# Mutating a helical minibinder against a Vibrio LuxR-type domain

A phenylalanine flanked by methionines marked this largely helical, hydrophobic site on an HTH luxR-type domain-containing protein from Vibrio. The binder was a 65-residue, three-helix miniprotein. All structures and binding outcomes here came from computation, and none from experiment.

Target: MSAIFCEIGYHKARECFPELSERQFQCLMLYSLGVSYSDIGIKMECNYQSVQNTMSRMLAKFSVGSVPELRMVFFLRVMMR

Starting binder: MSEEELLEIAERQIDEFLSKNPSPESIKLLEKAIDEVEEKVKKNPKPIAIRFLNFLKRILKRHQQ

Backbone model:
Amino acid sequence: MSAIFCEIGYHKARECFPELSERQFQCLMLYSLGVSYSDIGIKMECNYQSVQNTMSRMLAKFSVGSVPELRMVFFLRVMMR
Amino acid sequence: MSEEELLEIAERQIDEFLSKNPSPESIKLLEKAIDEVEEKVKKNPKPIAIRFLNFLKRILKRHQQ
Repeated sequence: MSAIFCEIGYHKARECFPELSERQFQCLMLYSLGVSYSDIGIKMECNYQSVQNTMSRMLAKFSVGSVPELRMVFFLRVMMR
Repeated sequence: MSEEELLEIAERQIDEFLSKNPSPESIKLLEKAIDEVEEKVKKNPKPIAIRFLNFLKRILKRHQQ
């Protein structure tokens, strides 16, 4: 099943985050688009805890204090590209 | 997906993120984001960036009252 970004949007957004692994980027993108951790886990074939760990590791990488703040980072890079 | 569609998604998700009693840290992040977008608009005033800037400023104003 195609995600909202599976074609043009995915490629454009992916290029904005060269420092992220494919797994990290997919978690960030899906979360930023409003997908729940549970549904992210289903889409990525991993459990809820794995999603939570992936998102938490990105906090330090982008110097933000909480996971919801990562959405601002995501859209700033994608929109300002 | 078009830039307009992406902007609409961004506006919806950011509005939702900041509508539930945003923390002082989230407000500071919004202020920093506005500063960053303002600088980019000064260098390259693209219509989509100007729309995004105006949206961010509108959200900030809502939470400063």

Each trial mutated the working design, meaning the best binder up to that point, and was compared with it.

## Trial 1: Val37Leu

Val37Leu was likely a wash for binding. In binder helix 2, both valine and leucine packed against target Met80. Binder Glu36 and Lys40 gained contacts with that methionine, but the binder lost packing at Leu29, Ile48 and Ala49, perhaps cancelling any benefit. The starting sequence remained the working design.

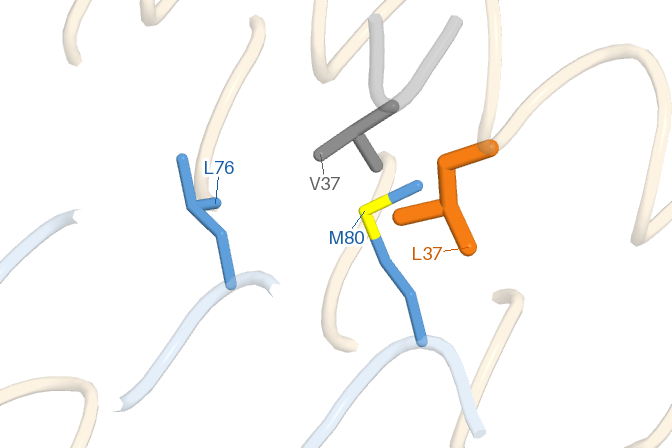
Val37Leu beside target Leu76 and Met80, with the old side chain gray, the new one orange and target residues blue. Only one of the repeated predictions is pictured each time, with dashes for its possible hydrogen bonds; the discussion ignores those that don't recur across predictions.

## Trial 2: Leu6Ala

Against the working design, Leu6Ala likely lost on binding. Leucine in binder helix 1 had rested on target Met79, whereas the alanine variant could not be placed reliably. A methyl group was probably too short to cover this nonpolar patch, and leucine stayed.

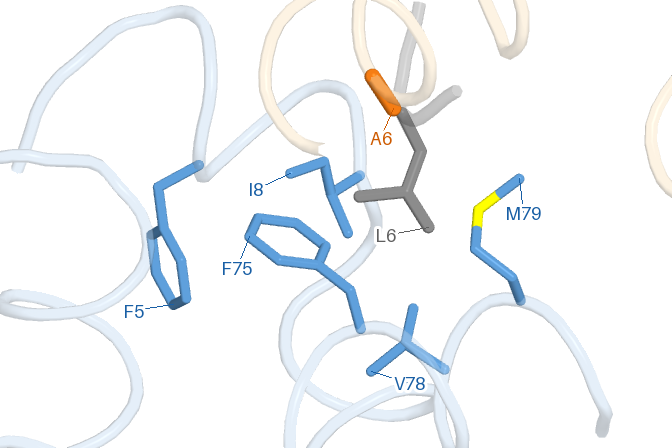
Leu6Ala near target Phe75, Val78 and Met79.

## Trial 3: Phe17Tyr

Phe17Tyr registered no real change in predicted binding. The phenylalanine in binder helix 1 had lain against target Pro68 and Glu69, and tyrosine kept only the proline contact. The added hydroxyl made no hydrogen bond to the target, and the mutation was not kept.

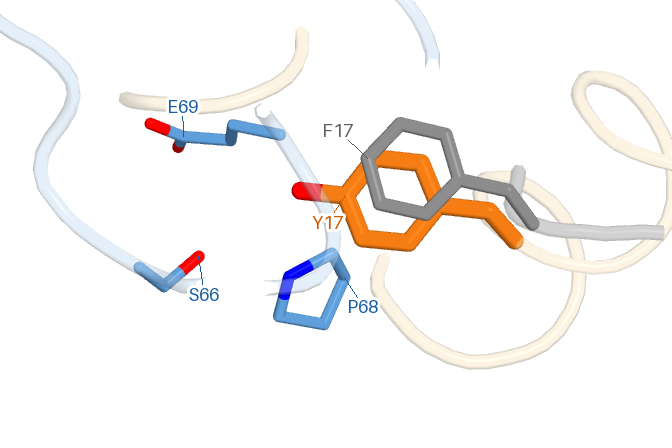
Phe17Tyr near target Ser66, Pro68 and Glu69.

## Trial 4: Leu6Met

The Leu6Met variant showed essentially unchanged predicted binding. Methionine preserved the binder's contact with target Met79 and also reached Phe75 and Val78. A flexible, nonpolar chain of similar size seemed an adequate substitute, but the wider reach brought no advantage, so leucine remained.

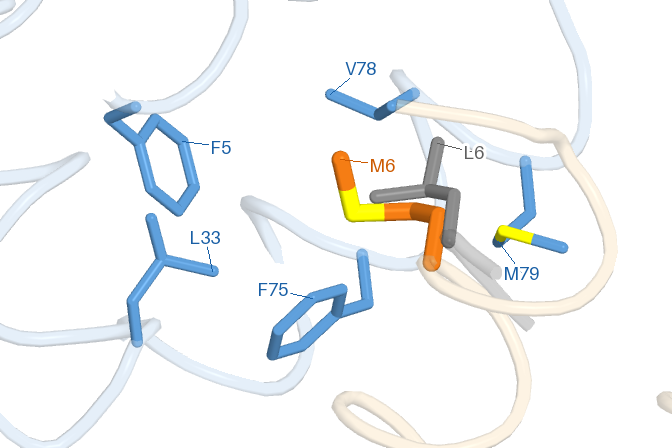
Leu6Met near target Phe75, Val78 and Met79.

## Trial 5: Leu7Ile

Under Leu7Ile, modelled affinity hardly moved. Either isomer in binder helix 1 packed on target Met79, suggesting that branching mattered little here. Around target Met80, binder Lys40 gained a backbone hydrogen bond while binder Ala49 lost contact. The mutation was set aside.

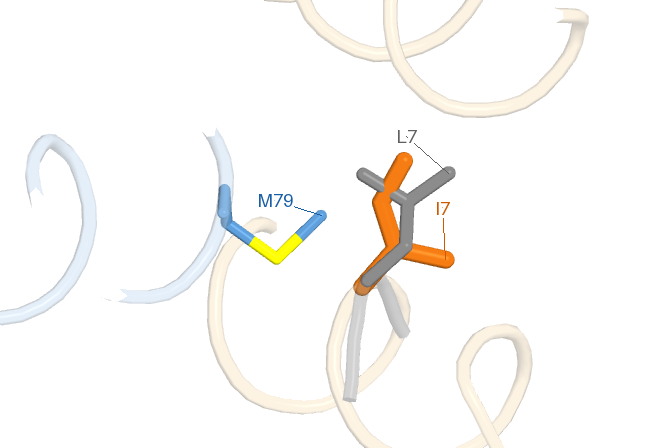
Leu7Ile beside target Met79.

## Trial 6: Gln13Tyr

For Gln13Tyr, the predicted binding verdict was favorable. Glutamine in binder helix 1 had packed on target Phe75, and tyrosine extended that contact to Arg71. An aromatic ring can lie against both a phenyl group and an arginine side chain, which plausibly explained the gain. The surrounding contacts shifted just as in trial 1, where binding had not been predicted to improve. Tyr13 entered the working design.

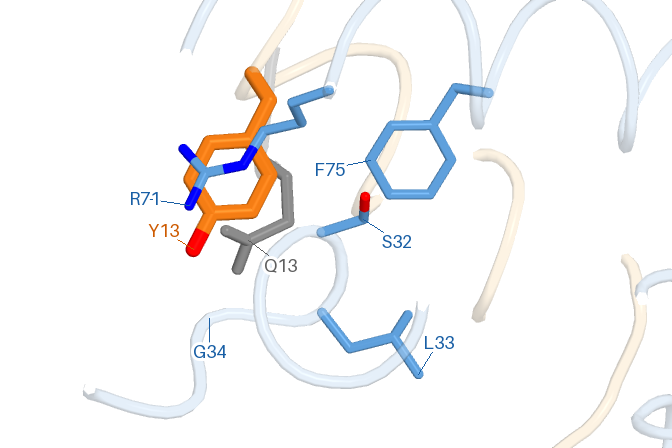
Gln13Tyr near target Leu33, Arg71 and Phe75.

## Trial 7: Val37Leu

Val37Leu, now alongside binder Tyr13, was likely an improvement in binding. Leucine again replaced valine against target Met80, while binder Leu6 lost a contact with target Phe75. The longer side chain may have fitted better in this background, though the contacts did not show why the result differed from trial 1. Leu37 was carried forward.

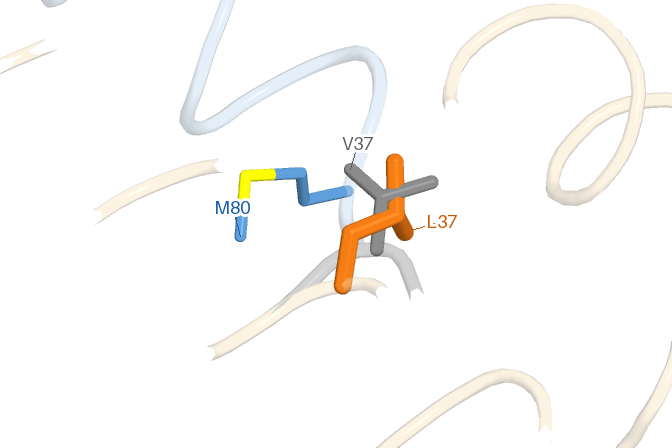
Val37Leu beside target Met80.

## Trial 8: Ile9Met and Leu29Ala

Together, Ile9Met and Leu29Ala likely beat the working design on binding by a wide margin. In binder helix 1, Ile9 had contacted target Phe75, and the longer methionine reached Leu33 as well. In helix 2, Leu29 had packed on target Met72, whereas alanine only grazed Met72 and Leu76. Binder Ser23 also lost its hydrogen bond to target Glu69.

Broader nonpolar coverage at position 9 or relief of crowding at position 29 could have helped, but neither mutation was tested alone. Both were kept.

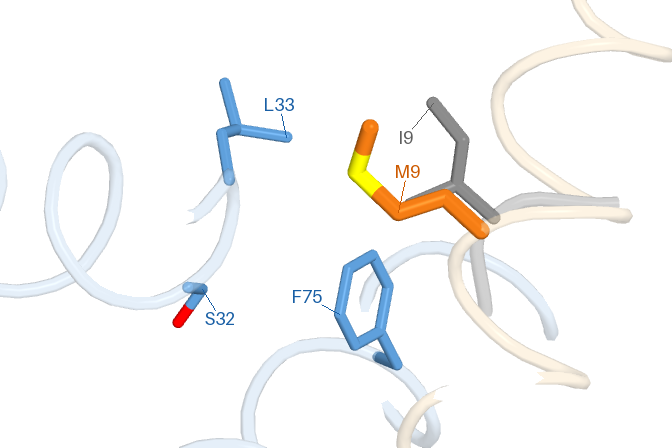
Ile9Met near target Ser32, Leu33 and Phe75.

## Trial 9: Leu6Tyr

Leu6Tyr brought a large regression in predicted binding. Binder Leu6 had bridged target Phe75 and Met79; tyrosine kept Phe75 and reached Leu33 and Val78 but gave up Met79. The rigid ring probably fitted poorly where leucine and methionine had both maintained that contact. It was discarded.

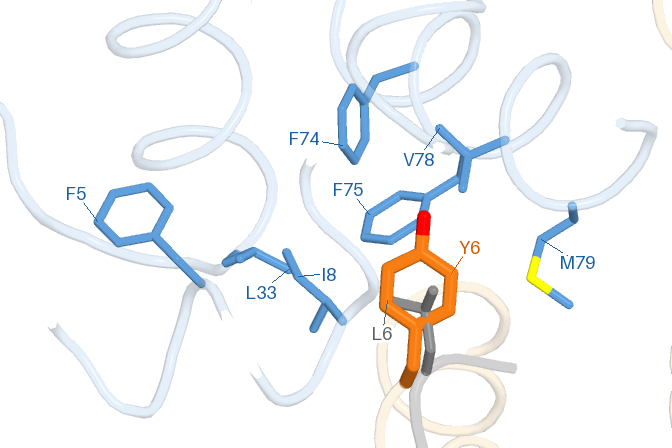
Leu6Tyr near target Leu33, Phe75, Val78 and Met79.

## Trial 10: Glu36Tyr

The Glu36Tyr variant showed sharply reduced predicted binding. Glutamate in binder helix 2 had only brushed target Met80. Tyrosine packed against it, and binder Lys40 gained a hydrogen bond to the backbone of target Arg81. These apparent gains did not explain the decline, and glutamate was retained.

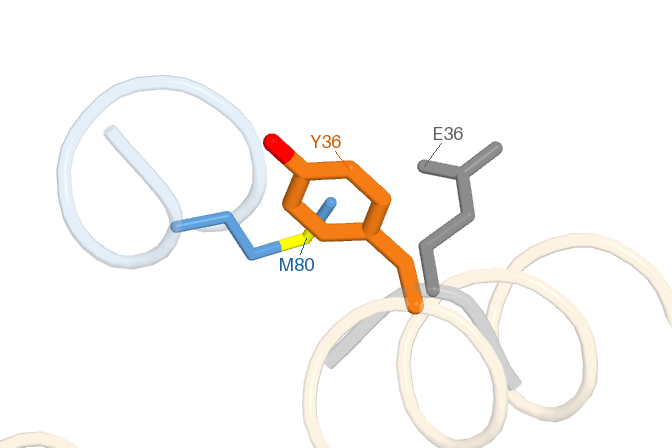
Glu36Tyr beside target Met80.

## Trial 11: Leu6Tyr and Tyr13His

Under Leu6Tyr with Tyr13His, modelled affinity fell steeply. Binder Leu6 had covered target Phe75 and Met79, and binder Tyr13 had covered Arg71 and Phe75, but the double mutant had no dependable placement. Because Leu6Tyr had already fared badly alone, the effect of the smaller, more polar histidine could not be separated. Neither was kept.

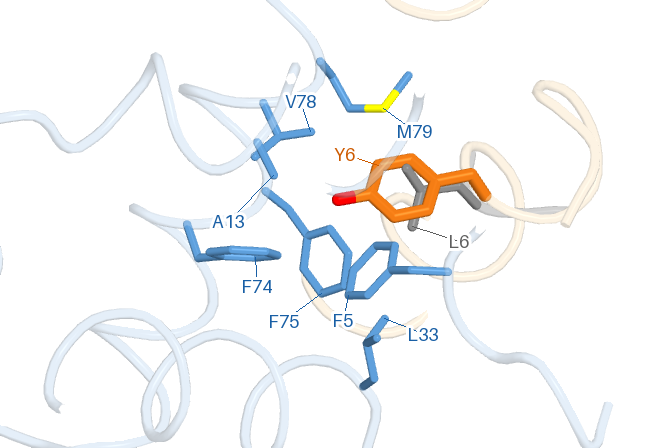
Leu6Tyr, from the double mutant, near target Phe75, Val78 and Met79.

## Trial 12: Phe52Glu

For Phe52Glu, the predicted binding verdict was strongly unfavorable. From binder helix 3, phenylalanine had spanned target Leu76, Met79 and Met80, while glutamate reached only Met79. Binder Leu6 and Leu37 also lost their hold on target Met79 and Met80, respectively, although binder Leu6 and Tyr13 found other contacts. Putting a charge in this hydrophobic cluster probably cost both packing and desolvation. Phe52 stayed.

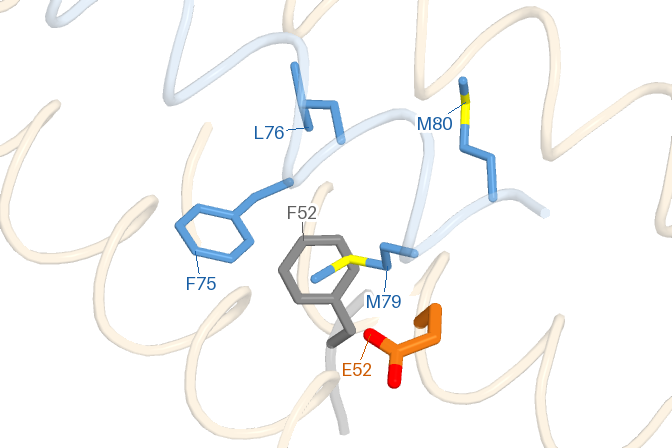
Phe52Glu near target Leu76, Met79 and Met80.

## Trial 13: Tyr13Ser

Tyr13Ser was likely a major setback for binding. Without the binder ring that had lain against target Arg71 and Phe75, no trustworthy arrangement of the complex emerged. The ordering of tyrosine over both glutamine and serine suggested that this spot needed a broad packing surface. Tyrosine was retained.

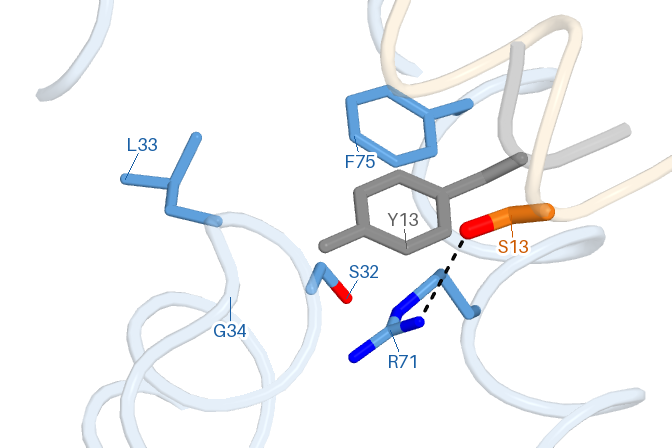
Tyr13Ser near target Leu33, Arg71 and Phe75.

## Trial 14: Ala29Ile

Against the working design, Ala29Ile likely won on binding. Alanine in binder helix 2 had made only glancing contact with target Met72 and Leu76, and isoleucine packed properly on Met72. Restored nonpolar bulk probably helped, although leucine and isoleucine were never compared in the same background. Ile29 joined the working design.

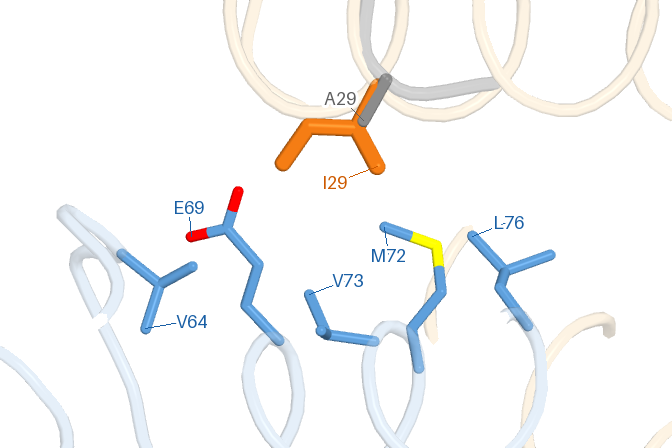
Ala29Ile near target Met72, Val73 and Leu76.

## Trial 15: Pro22Met

Pro22Met marked a steep regression in predicted binding. Neither residue made lasting contact with the target from this binder loop, but binder Ile14 lost its packing on target Met72. The effect was presumably indirect, with proline's rigid backbone helping to position the first two helices. Proline stayed.

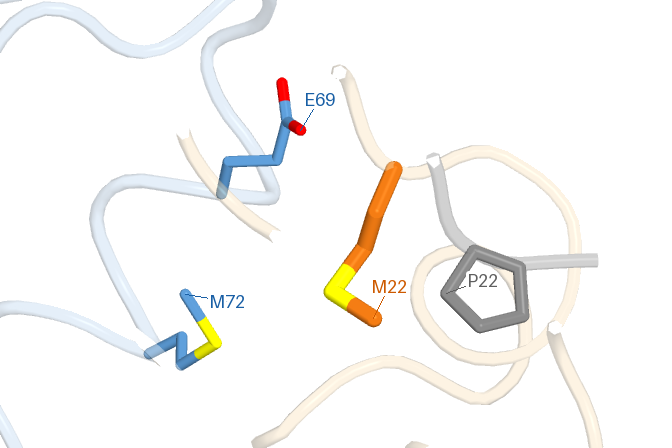
Pro22Met, with target Glu69 and Met72.

## Trial 16: Glu25Asn

The Glu25Asn variant showed about the same predicted binding. Glutamate in binder helix 2 had skimmed target Glu69, whereas neutral asparagine hydrogen-bonded to it and to the backbone of target Ser63. Binder Tyr13 gained contacts with target Pro68 and Met72, and binder Ile14 moved from Met72 to Leu76. The new hydrogen bonds may merely have replaced bonds to water. The mutation was not adopted.

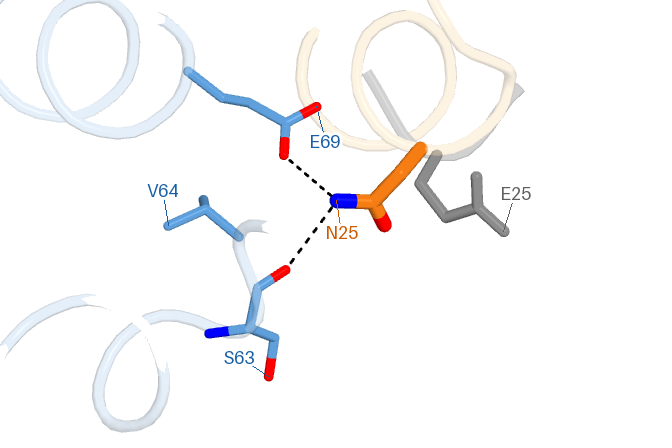
Glu25Asn near target Ser63, Val64 and Glu69.

## Trial 17: Ser26Ala

Under Ser26Ala, modelled affinity moved downward. Serine in binder helix 2 had hydrogen-bonded to target Glu69, which alanine could only pack against. Binder Ser23 picked up a bond to Glu69 and binder Ile29 reached target Val73, but binder Leu18 and Phe52 lost contact with target Met72 and Met80, respectively. The hydroxyl may have helped align the neighboring packing, and serine was kept.

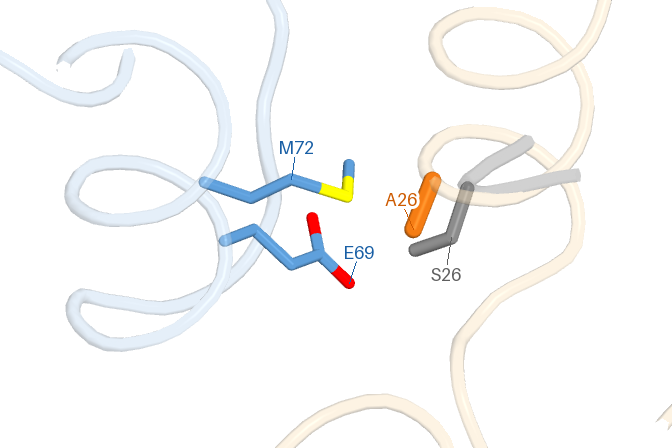
Ser26Ala near target Glu69 and Met72.

## Trial 18: Glu3Lys

For Glu3Lys, the predicted binding verdict was neutral. Glutamate near the start of binder helix 1 had formed a salt bridge with target Arg81, while lysine found no stable partner. Tolerance of the charge reversal suggested that this peripheral pairing contributed little. The working design was unchanged.

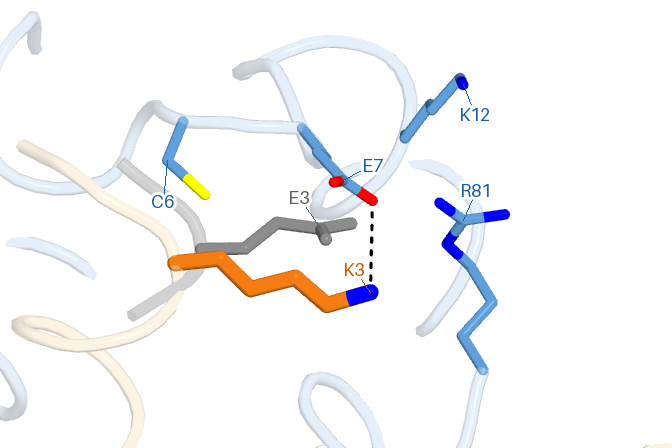
Glu3Lys near target Glu7, Lys12 and Arg81.

## The resulting design

The best design overall came from trial 14 and differed from the start by Ile9Met, Gln13Tyr, Leu29Ile and Val37Leu. It was predicted to bind far better than the starting sequence, with a confidently modelled interface.

Final binder: MSEEELLEMAERYIDEFLSKNPSPESIKILEKAIDELEEKVKKNPKPIAIRFLNFLKRILKRHQQ

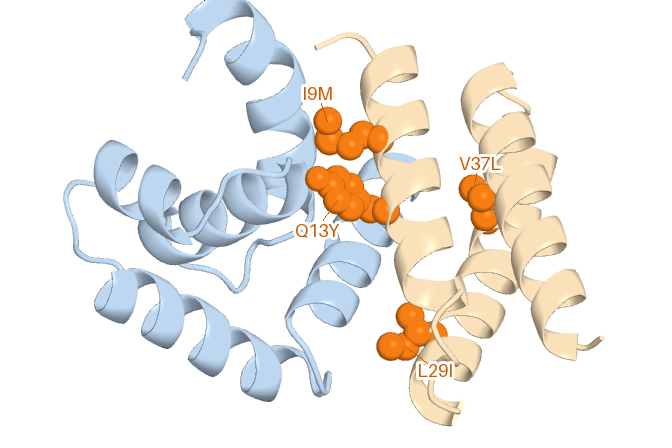
The final complex, with the target pale blue, the binder pale orange and side chains that differ from the start shown as orange spheres.

## What the target wanted from a binder

The predictions favored continuous nonpolar coverage of target Met72, Phe75, Leu76, Met79 and Met80. Around Phe75, they favored tyrosine at binder position 13, which also reached target Arg71, and a medium-sized nonpolar chain, leucine or methionine, at position 6. Binder Met9 bridged target Leu33 and Phe75, although its individual benefit was never isolated.

Elsewhere, the favored binder residues were isoleucine at 29 against target Met72, leucine at 37 against Met80 once Tyr13 was present, and phenylalanine at 52 across Leu76, Met79 and Met80. The predictions also supported keeping binder Ser26 for its hydrogen bond to target Glu69, and Pro22 in the loop. Binder positions 3, 7, 17 and 25 tolerated the substitutions tried.

The changes to avoid, by these predictions, were shrinking binder positions 6 or 13, placing tyrosine at 6 or 36, and introducing a negative charge at 52. Extra contacts alone did not reliably improve predicted binding; the size and shape of each side chain appeared to matter more.